The target is an OsmC-like protein from Priestia.

Target sequence: MCIFFLKKIFFRSLYEAASRDIREKRGEEMELLKSEGCFSTEKEYNRLYISGSNKRTFSPSELMIASIASCSGEVLLSTLERKGIVITDMKIETKEKRSTGLIKRLEHVHLHYLLRGTDLKEEEVKKVIQLSKKVCPMIQSVQGSIGITESFSIHK

Starting minibinder: QRARYDVYIVVRRVRDDDGEIVRRLVVYFHLVGADDDDFLRFLNDDDNVVDDDDNVESVLRVR

Predicted structure:
């Protein structure tokens, strides 16, 4: 077990939670603020930092991928729960491919689901993943523009 | 009555097929009330991650 990695995630999460304690929100809009060479926005108890050049932030493409992956993950977990299947832990690893040339648009995203839960059956998980893709709003929103493929493994 | 998950969006440094260090976005879901030690082991089970304490570039906790 890598102790640094776990400590780093834990401390970073606590720091961000503490930074969110003062929250006066503008009504229905998201406000983007530029600070320290990046844009940031605040929503509820979380502050999101966005930059294409700052390694300590999320890039625009990473936010796009995060939207796809987190939406797909929530749909998958919800669908499995409706079938009486409870997942204790899930990791979604993403791999991106950019188009060649100058623009380097986001061309393809592969989602690999690593699932831990009780008595998971491969054939059932496979069917649920296929169903979830059809009803995931973010996957459907990028259909025709970004290729999405999926794979999974069951972890004991 | 719905299961609740802690959700983490993480950017990690990994070595790709060409040997280049690249950023990879990973999303974790951890069931609220489940064993944290099993979750920590699950987090660390990735052979392609650059093995140092700086391999995590960005973290966003959603819940």
């Amino acid at each position: 077990m890598c102790i640094f990695f776990l400590k780093k995630i834990f401390f970073r999460s606590l720091y961000e939670a503490a930074s969110r304690d003062i929250r006066e929100k503008r009504g229905e809009e998201m406000e983007l603020l530029k600070s320290e060479g990046c844009f940031s926005t605040e929503k509820e108890y979380n502050r999101l930092y966005i930059s294409g050049s700052n390694k300590r932030t999320f890039s625009p493409s990473e936010l796009m991928i995060a939207s796809i992956a987190s939406c797909s993950g929530e749909v998958l977990l919800s669908t499995l729960e409706r079938k009486g299947i409870v997942i204790t832990d899930m990791k979604i690893e993403t791999k991106e491919k950019r188009s060649t040339g100058l623009i380097k648009r986001l061309e393809h995203v592969h989602l690999h689901y690593l699932l831990r839960g009780t008595d998971l059956k491969e054939e059932e998980v496979k069917k649920v993943i296929q169903l979830s893709k059809k009803v995931c709003p973010m996957i459907q929103s990028v259909q025709g523009s970004i290729g999405i493929t999926e794979s999974f493994s069951i972890h004991k | 009555q719905r299961a609740r998950y802690d959700v983490y969006i993480v950017v990690r440094r990994v070595r790709d097929d060409d040997g280049e260090i690249v950023r990879r976005l990973v999303v974790y879901f951890h069931l609220v009330g489940a064993d944290d030690d099993d979750f920590l082991r699950f987090l660390n089970d990735d052979d392609n991650v650059v093995d140092d304490d700086d391999n995590v570039e960005s973290v966003l906790r959603v819940r």

All structures and binding changes described here are computational predictions, not experimental observations.

In step 1, there is reason to expect that L40W with D46N leaves binding about where it was. In the binder's helix, Leu40 has no steady partner, whereas Trp40 lies against target Ile3 and Leu6. In the following loop, Asn46 replaces the like-charge approach of Asp46 to target Glu93 with a hydrogen bond. Both changes look favorable, yet bring no net gain, and the starting design remains the reference on which mutations are made.

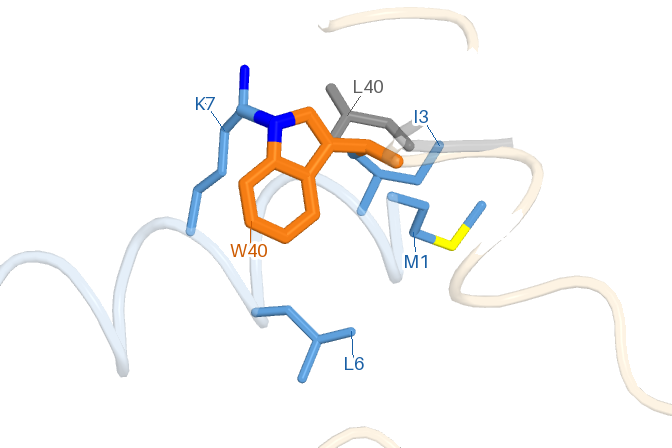
L40W beside target Met1, Ile3, Leu6 and Lys7, with the old side chain gray, the new one orange and target residues blue. Here and below, any dashes link polar atoms that lie close in one sampled model; the text goes by what most predictions agree on, which may be fewer bonds.

Assuming the binder acquires D53E in step 2, the complex is predicted to be about as stable as before. This loop residue grows longer and keeps its charge, but neither version makes lasting contact with the target. The reference is unchanged.

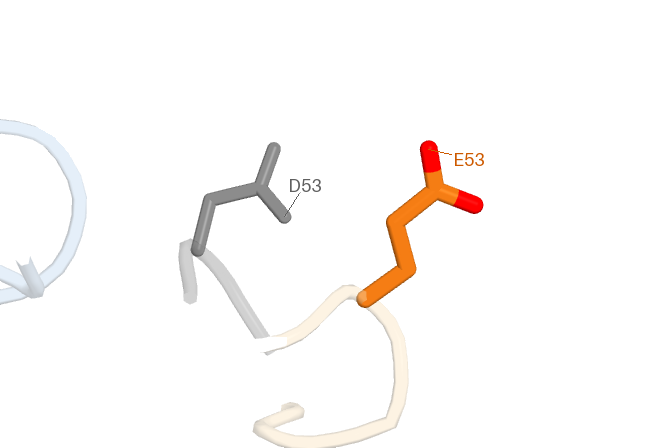
D53E, with the old binder overlaid on the new pose and no target residue near enough to draw.

When N44P is applied in step 3, modelled binding should persist largely unchanged. Asn44, in the binder's helix, rests on target Leu6, while Pro44 instead accepts a backbone hydrogen bond from target Lys91. The binder shifts, bringing its Val56 against target Arg56. These exchanges may balance out, and the mutation is not kept.

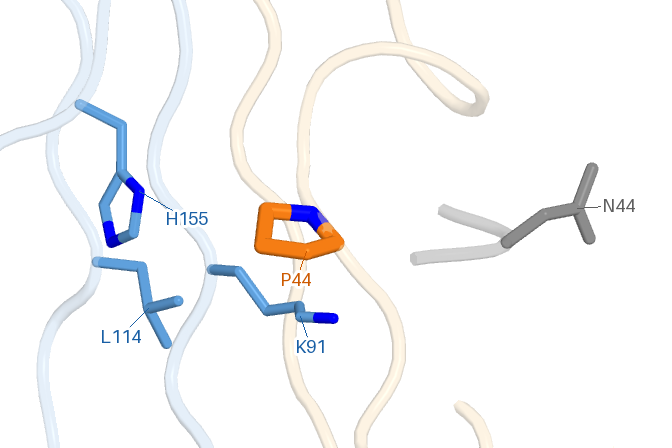
N44P near target Lys91, Leu114 and His155, with the old binder overlaid on the new pose.

In step 4, L25Q with S58D is expected to make binding much weaker. Leu25, on the binder's second strand, sits against target Phe58, Glu62, Ile65 and Ala66. Gln25 hydrogen-bonds to the Glu62 backbone but loses Phe58. On the third strand, Asp58 gives up the hydrogen bonds from Ser58 to the backbone of target Arg56 and Thr57, and the binder moves. Polar groups are plausibly costly on this largely nonpolar patch, though the two effects cannot be separated. Both mutations are dropped.

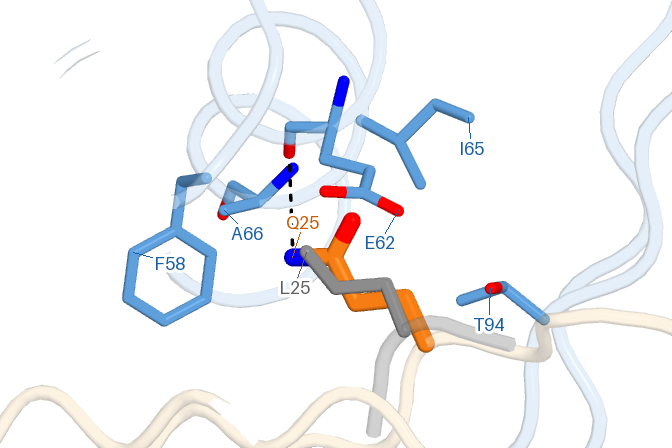
L25Q among target Phe58, Glu62, Ile65, Ala66 and Thr94.

With V26F in step 5, the complex is predicted to be more stable. On the second strand, Val26 touches only target Lys91, whereas Phe26 spans Lys91 and Glu93, and binder Asp46 gains a salt bridge to Lys91. The broad ring probably covers the aliphatic stems of these charged side chains better. This variant becomes the reference.

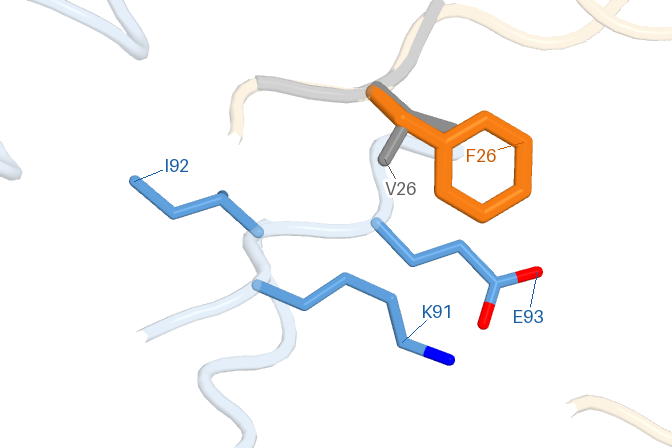
V26F beside target Lys91, Ile92 and Glu93.

When N44R and R61K are applied in step 6, computed binding stays about the same. Binder Asn44 only grazes target Cys2 in this reference, and Arg44 finds no steady partner. On the third strand, Lys61 keeps the backbone hydrogen bond to target Asn46 and leans on target Lys7, where like charges may offset the added packing. The pair is not adopted.

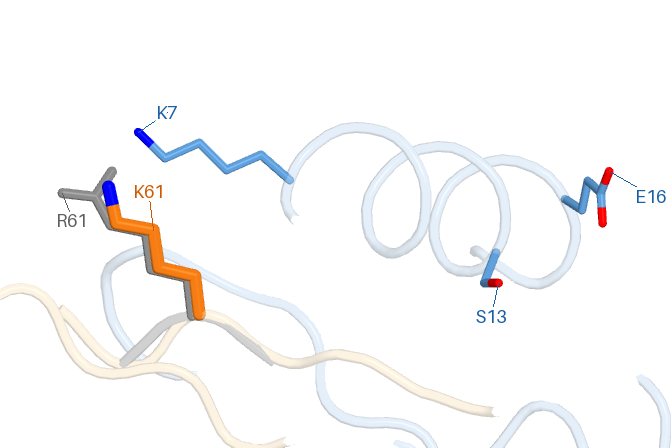
R61K near target Lys7, Ser13 and Glu16.

In step 7, there is reason to expect that R24E with L25I weakens binding greatly. Arg24, on the second strand, lies along target Glu93, Thr94 and Lys95 and forms a salt bridge with Glu93; Glu24 keeps none of this. Ile25 retains the leucine's contacts, but the binder shifts and its Asp45 and Asp46 lose their links to target His155 and Lys91. Charge reversal is a likely cause, although isoleucine's different branching may contribute. The reference stands.

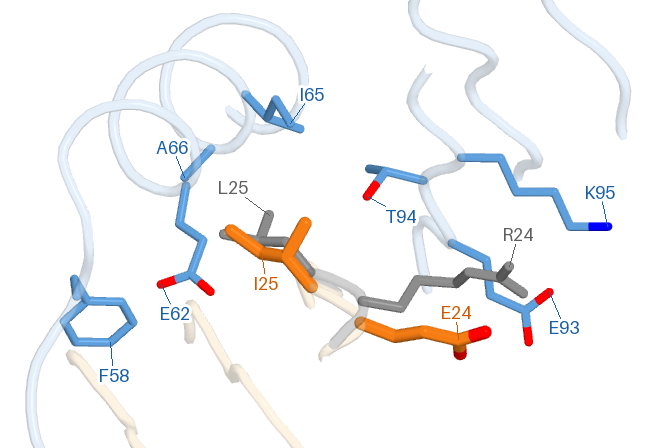
L25I and R24E with target Phe58, Glu62, Ile65, Ala66, Glu93, Thr94 and Lys95.

Assuming the binder acquires R24Y and D38E in step 8, the complex is predicted to be less stable. Tyr24 merely brushes target Lys91 and Glu93 and cannot replace the salt bridge. In the helix, Glu38 rests against target Arg116, where Asp38 made a backbone hydrogen bond. The binder also moves, parting its Asp45 from target His155. Losing arginine may again be the cost, and neither mutation is kept.

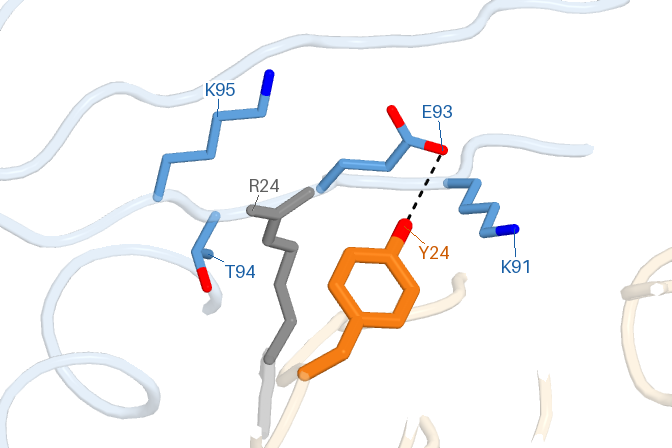
R24Y near target Lys91, Glu93, Thr94 and Lys95.

When R24Q and F42L are applied in step 9, modelled binding weakens. Gln24 offers only a hydrogen bond to the backbone of target Thr94. In the helix, Leu42 still meets target Asp89, Met90 and Lys91, but falls short of Leu114, Arg116 and His155, which Phe42 also covers. Either loss could account for the result, and the reference is retained.

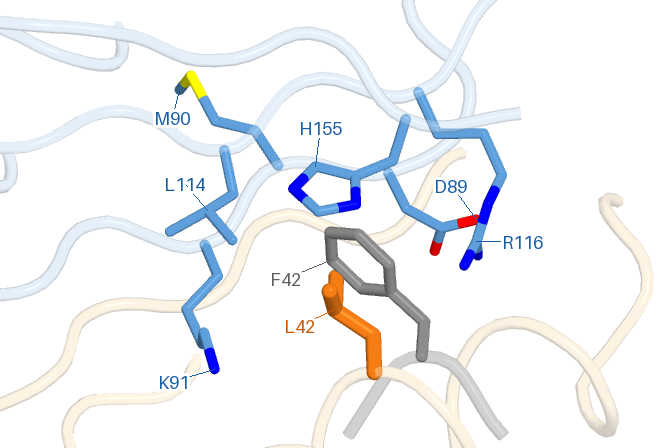
F42L with target Asp89, Met90, Lys91, Leu114, Arg116 and His155.

In step 10, E57L with R61K is expected to make binding stronger. Both lie on the third strand. Leu57, like Glu57, only skims target Lys55 and Arg56, and Lys61 preserves the backbone hydrogen bond to target Asn46. The contacts do not explain the gain, and neither mutation is tested alone. Both enter the reference.

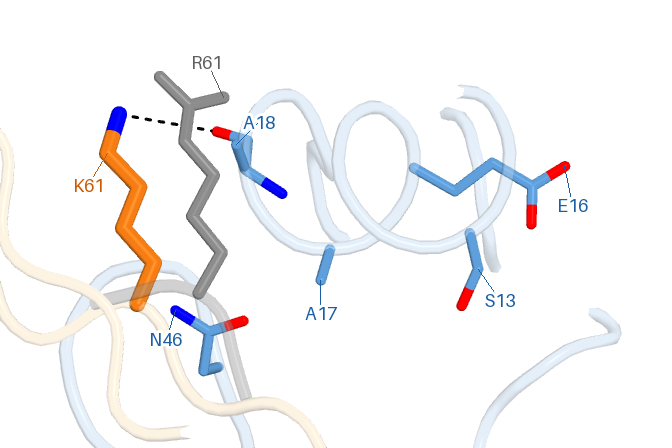
R61K near target Ser13, Glu16, Ala17, Ala18 and Asn46.

With L25G in step 11, the complex is predicted to be far less stable. Glycine removes the packing against target Glu62, Ile65 and Ala66 and part of the backbone bonding to Thr94. The binder shifts, and its Arg24 loses the salt bridge to target Glu93. This single mutation shows that Leu25 matters in itself, probably by filling space against the target helix and steadying its own strand. Leucine stays.

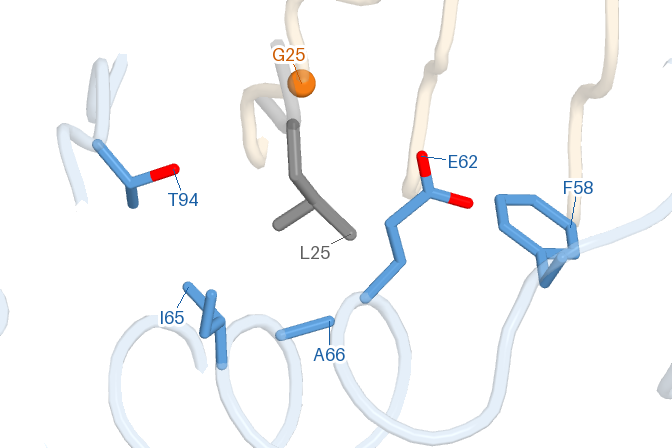
L25G among target Phe58, Glu62, Ile65, Ala66 and Thr94.

When Y5W and F26V are applied in step 12, binding is predicted to weaken. On the first strand, Trp5 still contacts target Leu77 and Ile87 but lacks the tyrosine's hydrogen bond to the Ile87 backbone. Val26 here reaches both target Lys91 and Glu93, yet binder Arg24 loses its salt bridge to Glu93, so the ring may also help position that arginine. Because F26V undoes step 5, the tryptophan's share is unclear. The pair is discarded.

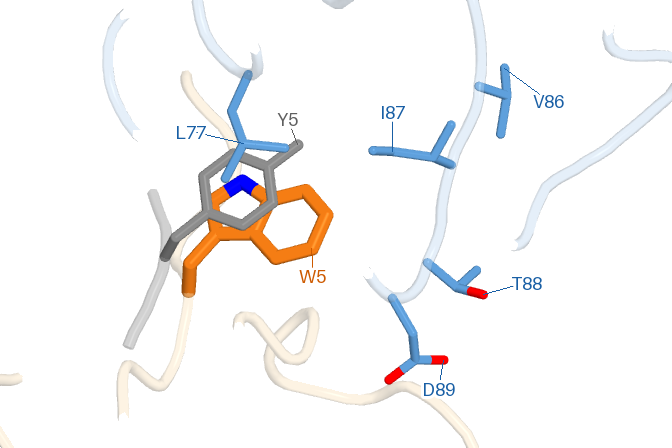
Y5W beside target Leu77, Val86, Ile87, Thr88 and Asp89.

In step 13, there is reason to expect that D54N makes binding neither much stronger nor much weaker. The salt bridge from this binder loop to target Arg56 becomes a hydrogen bond, suggesting that a neutral polar partner suffices. The reference keeps Asp54.

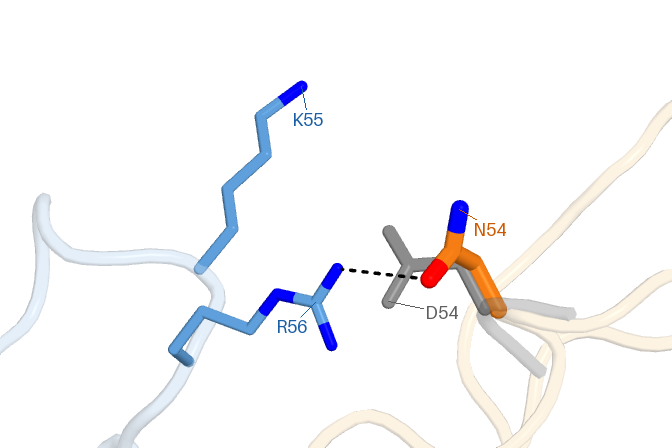
D54N beside target Lys55 and Arg56.

Assuming the binder acquires F26S in step 14, the modelled complex is less stable. Ser26 touches target Lys91 but not Glu93, and binder Arg24 again loses its salt bridge to Glu93. Serine and valine thus both point to a role for the large ring in organizing this patch. Phe26 is retained.

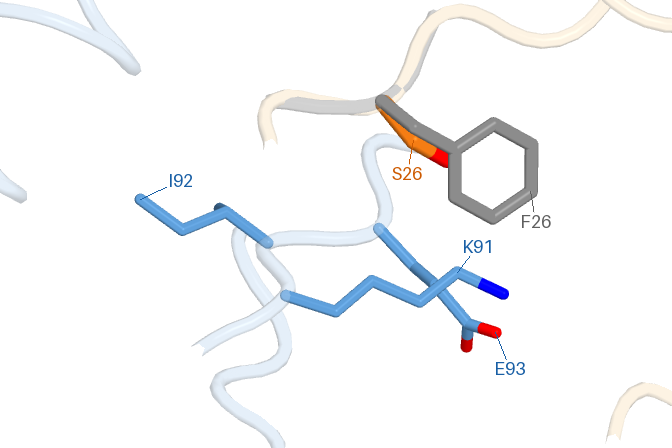
F26S beside target Lys91, Ile92 and Glu93.

When R13K and S58A are applied in step 15, binding is predicted to strengthen. Neither residue at position 13, on the first strand, holds a target contact. Ala58 stays against target Thr57 and Phe58 while giving up the serine's hydrogen bonds, which therefore seem dispensable. A small nonpolar group may suit this spot, but no new contact explains the gain and the credit cannot be divided. This variant becomes the reference.

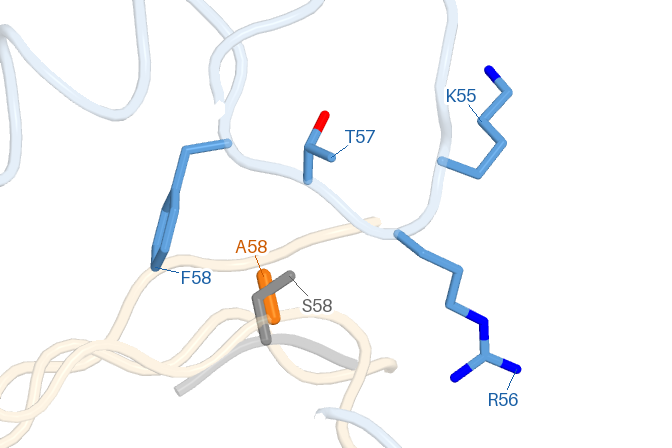
S58A beside target Lys55, Arg56, Thr57 and Phe58.

In step 16, R24E with D37F is expected to make binding weaker. Glu24 puts a negative charge near target Glu93, where arginine formed a salt bridge. In the helix, Asp37 just reaches target Lys7 and Phe37 has no steady partner, while binder Phe39 and Leu40 lose target Asp89 and Phe11, respectively. Every replacement of Arg24 so far accompanies a decline, which implicates the arginine without isolating it. Neither mutation is kept.

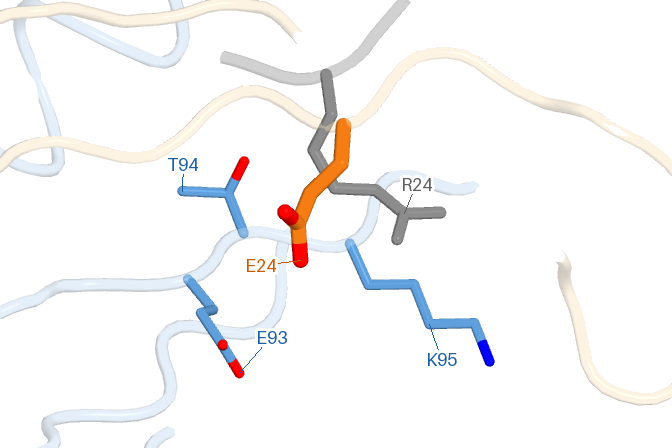
R24E beside target Glu93, Thr94 and Lys95.

With V56M in step 17, the complex is predicted to be about as stable as before. Val56, in a binder loop, contacts target Leu14 and makes a backbone hydrogen bond to target Arg56. Met56 only grazes that arginine, and binder Val59 also leaves Leu14. These contacts apparently contribute little, and the reference is unchanged.

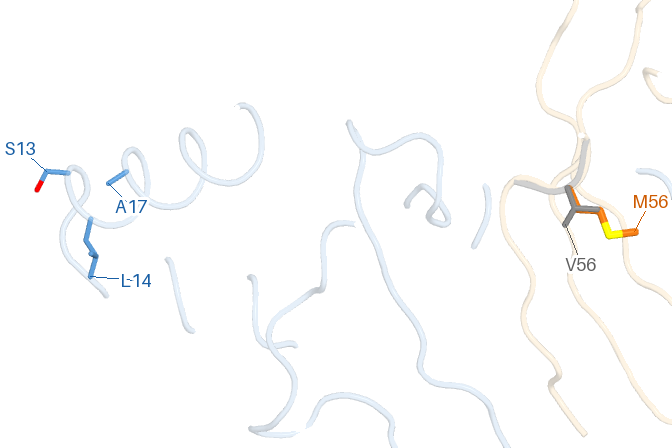
V56M near target Ser13, Leu14 and Ala17.

When Y5I is applied in step 18, computed binding weakens sharply. Ile5 still meets target Leu77 but loses both the packing and the hydrogen bond at Ile87, and binder Leu31 no longer rests on target Thr88. A new salt bridge from binder Asp38 to target Arg116 does not compensate. Tyrosine's reach and hydroxyl probably secure this end of the interface, and Tyr5 stays.

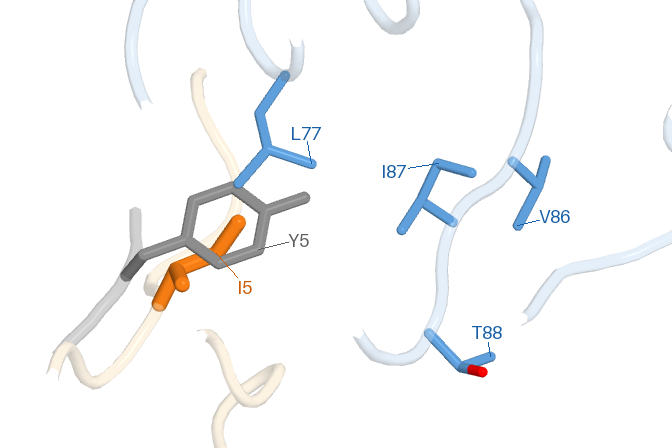
Y5I beside target Leu77, Val86, Ile87 and Thr88.

In step 19, there is reason to expect that A3V with V59D makes binding weaker. Near the binder's N terminus, Val3 trades a backbone hydrogen bond to target Glu81 for packing. On the third strand, Asp59 loses the valine's contact with target Leu14, and the binder shifts, separating its Leu40 from target Phe11. Since losing Leu14 is tolerated in step 17, the cost may lie in aspartate's poor fit to a strand or in the change at position 3. Both are dropped.

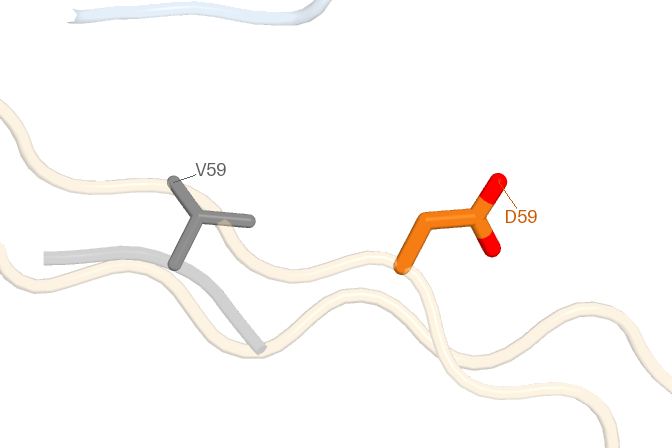
V59D, with the old binder overlaid on the new pose and no target residue near enough to draw.

The best design is the reference from step 15. It carries R13K, V26F, E57L, S58A and R61K, and is predicted to bind far better than the start, with a confidently modelled interface.

Its sequence is: QRARYDVYIVVRKVRDDDGEIVRRLFVYFHLVGADDDDFLRFLNDDDNVVDDDDNVLAVLKVR

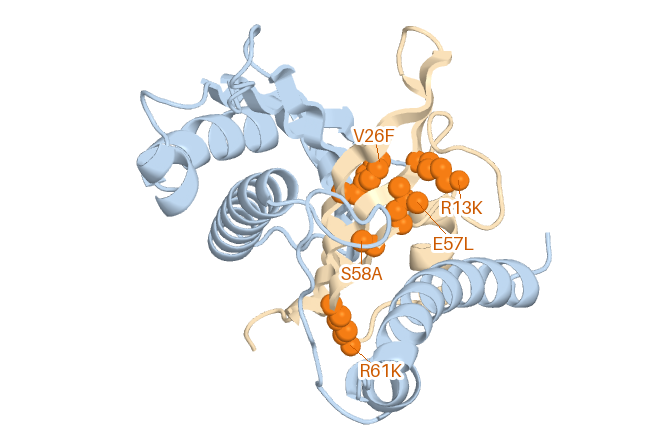
The whole final complex, with the target pale blue, the binder pale orange and side chains that differ from the start as orange spheres.

The predictions favor a binder whose second strand pairs, through the backbone of residues 25, 27, 29 and 31, with target Thr94, Ile92, Met90 and Thr88. That strand does best with leucine at 25 against the target helix, a large aromatic at 26 across target Lys91 and Glu93, and probably arginine at 24 to pair with Glu93. Binder position 5 favors tyrosine, which both packs against target Ile87 and hydrogen-bonds to its backbone. Paired mutations lend less certain support to a broad ring at binder position 42, alanine at 58 and Leu57 with Lys61, whereas loop positions 53, 54 and 56 tolerate the substitutions tried. The predictions argue against removing the side chain at 25, shrinking those at 5 or 26 and, more tentatively, placing glutamine or isoleucine at 25 or acidic residues at 24, 58 or 59.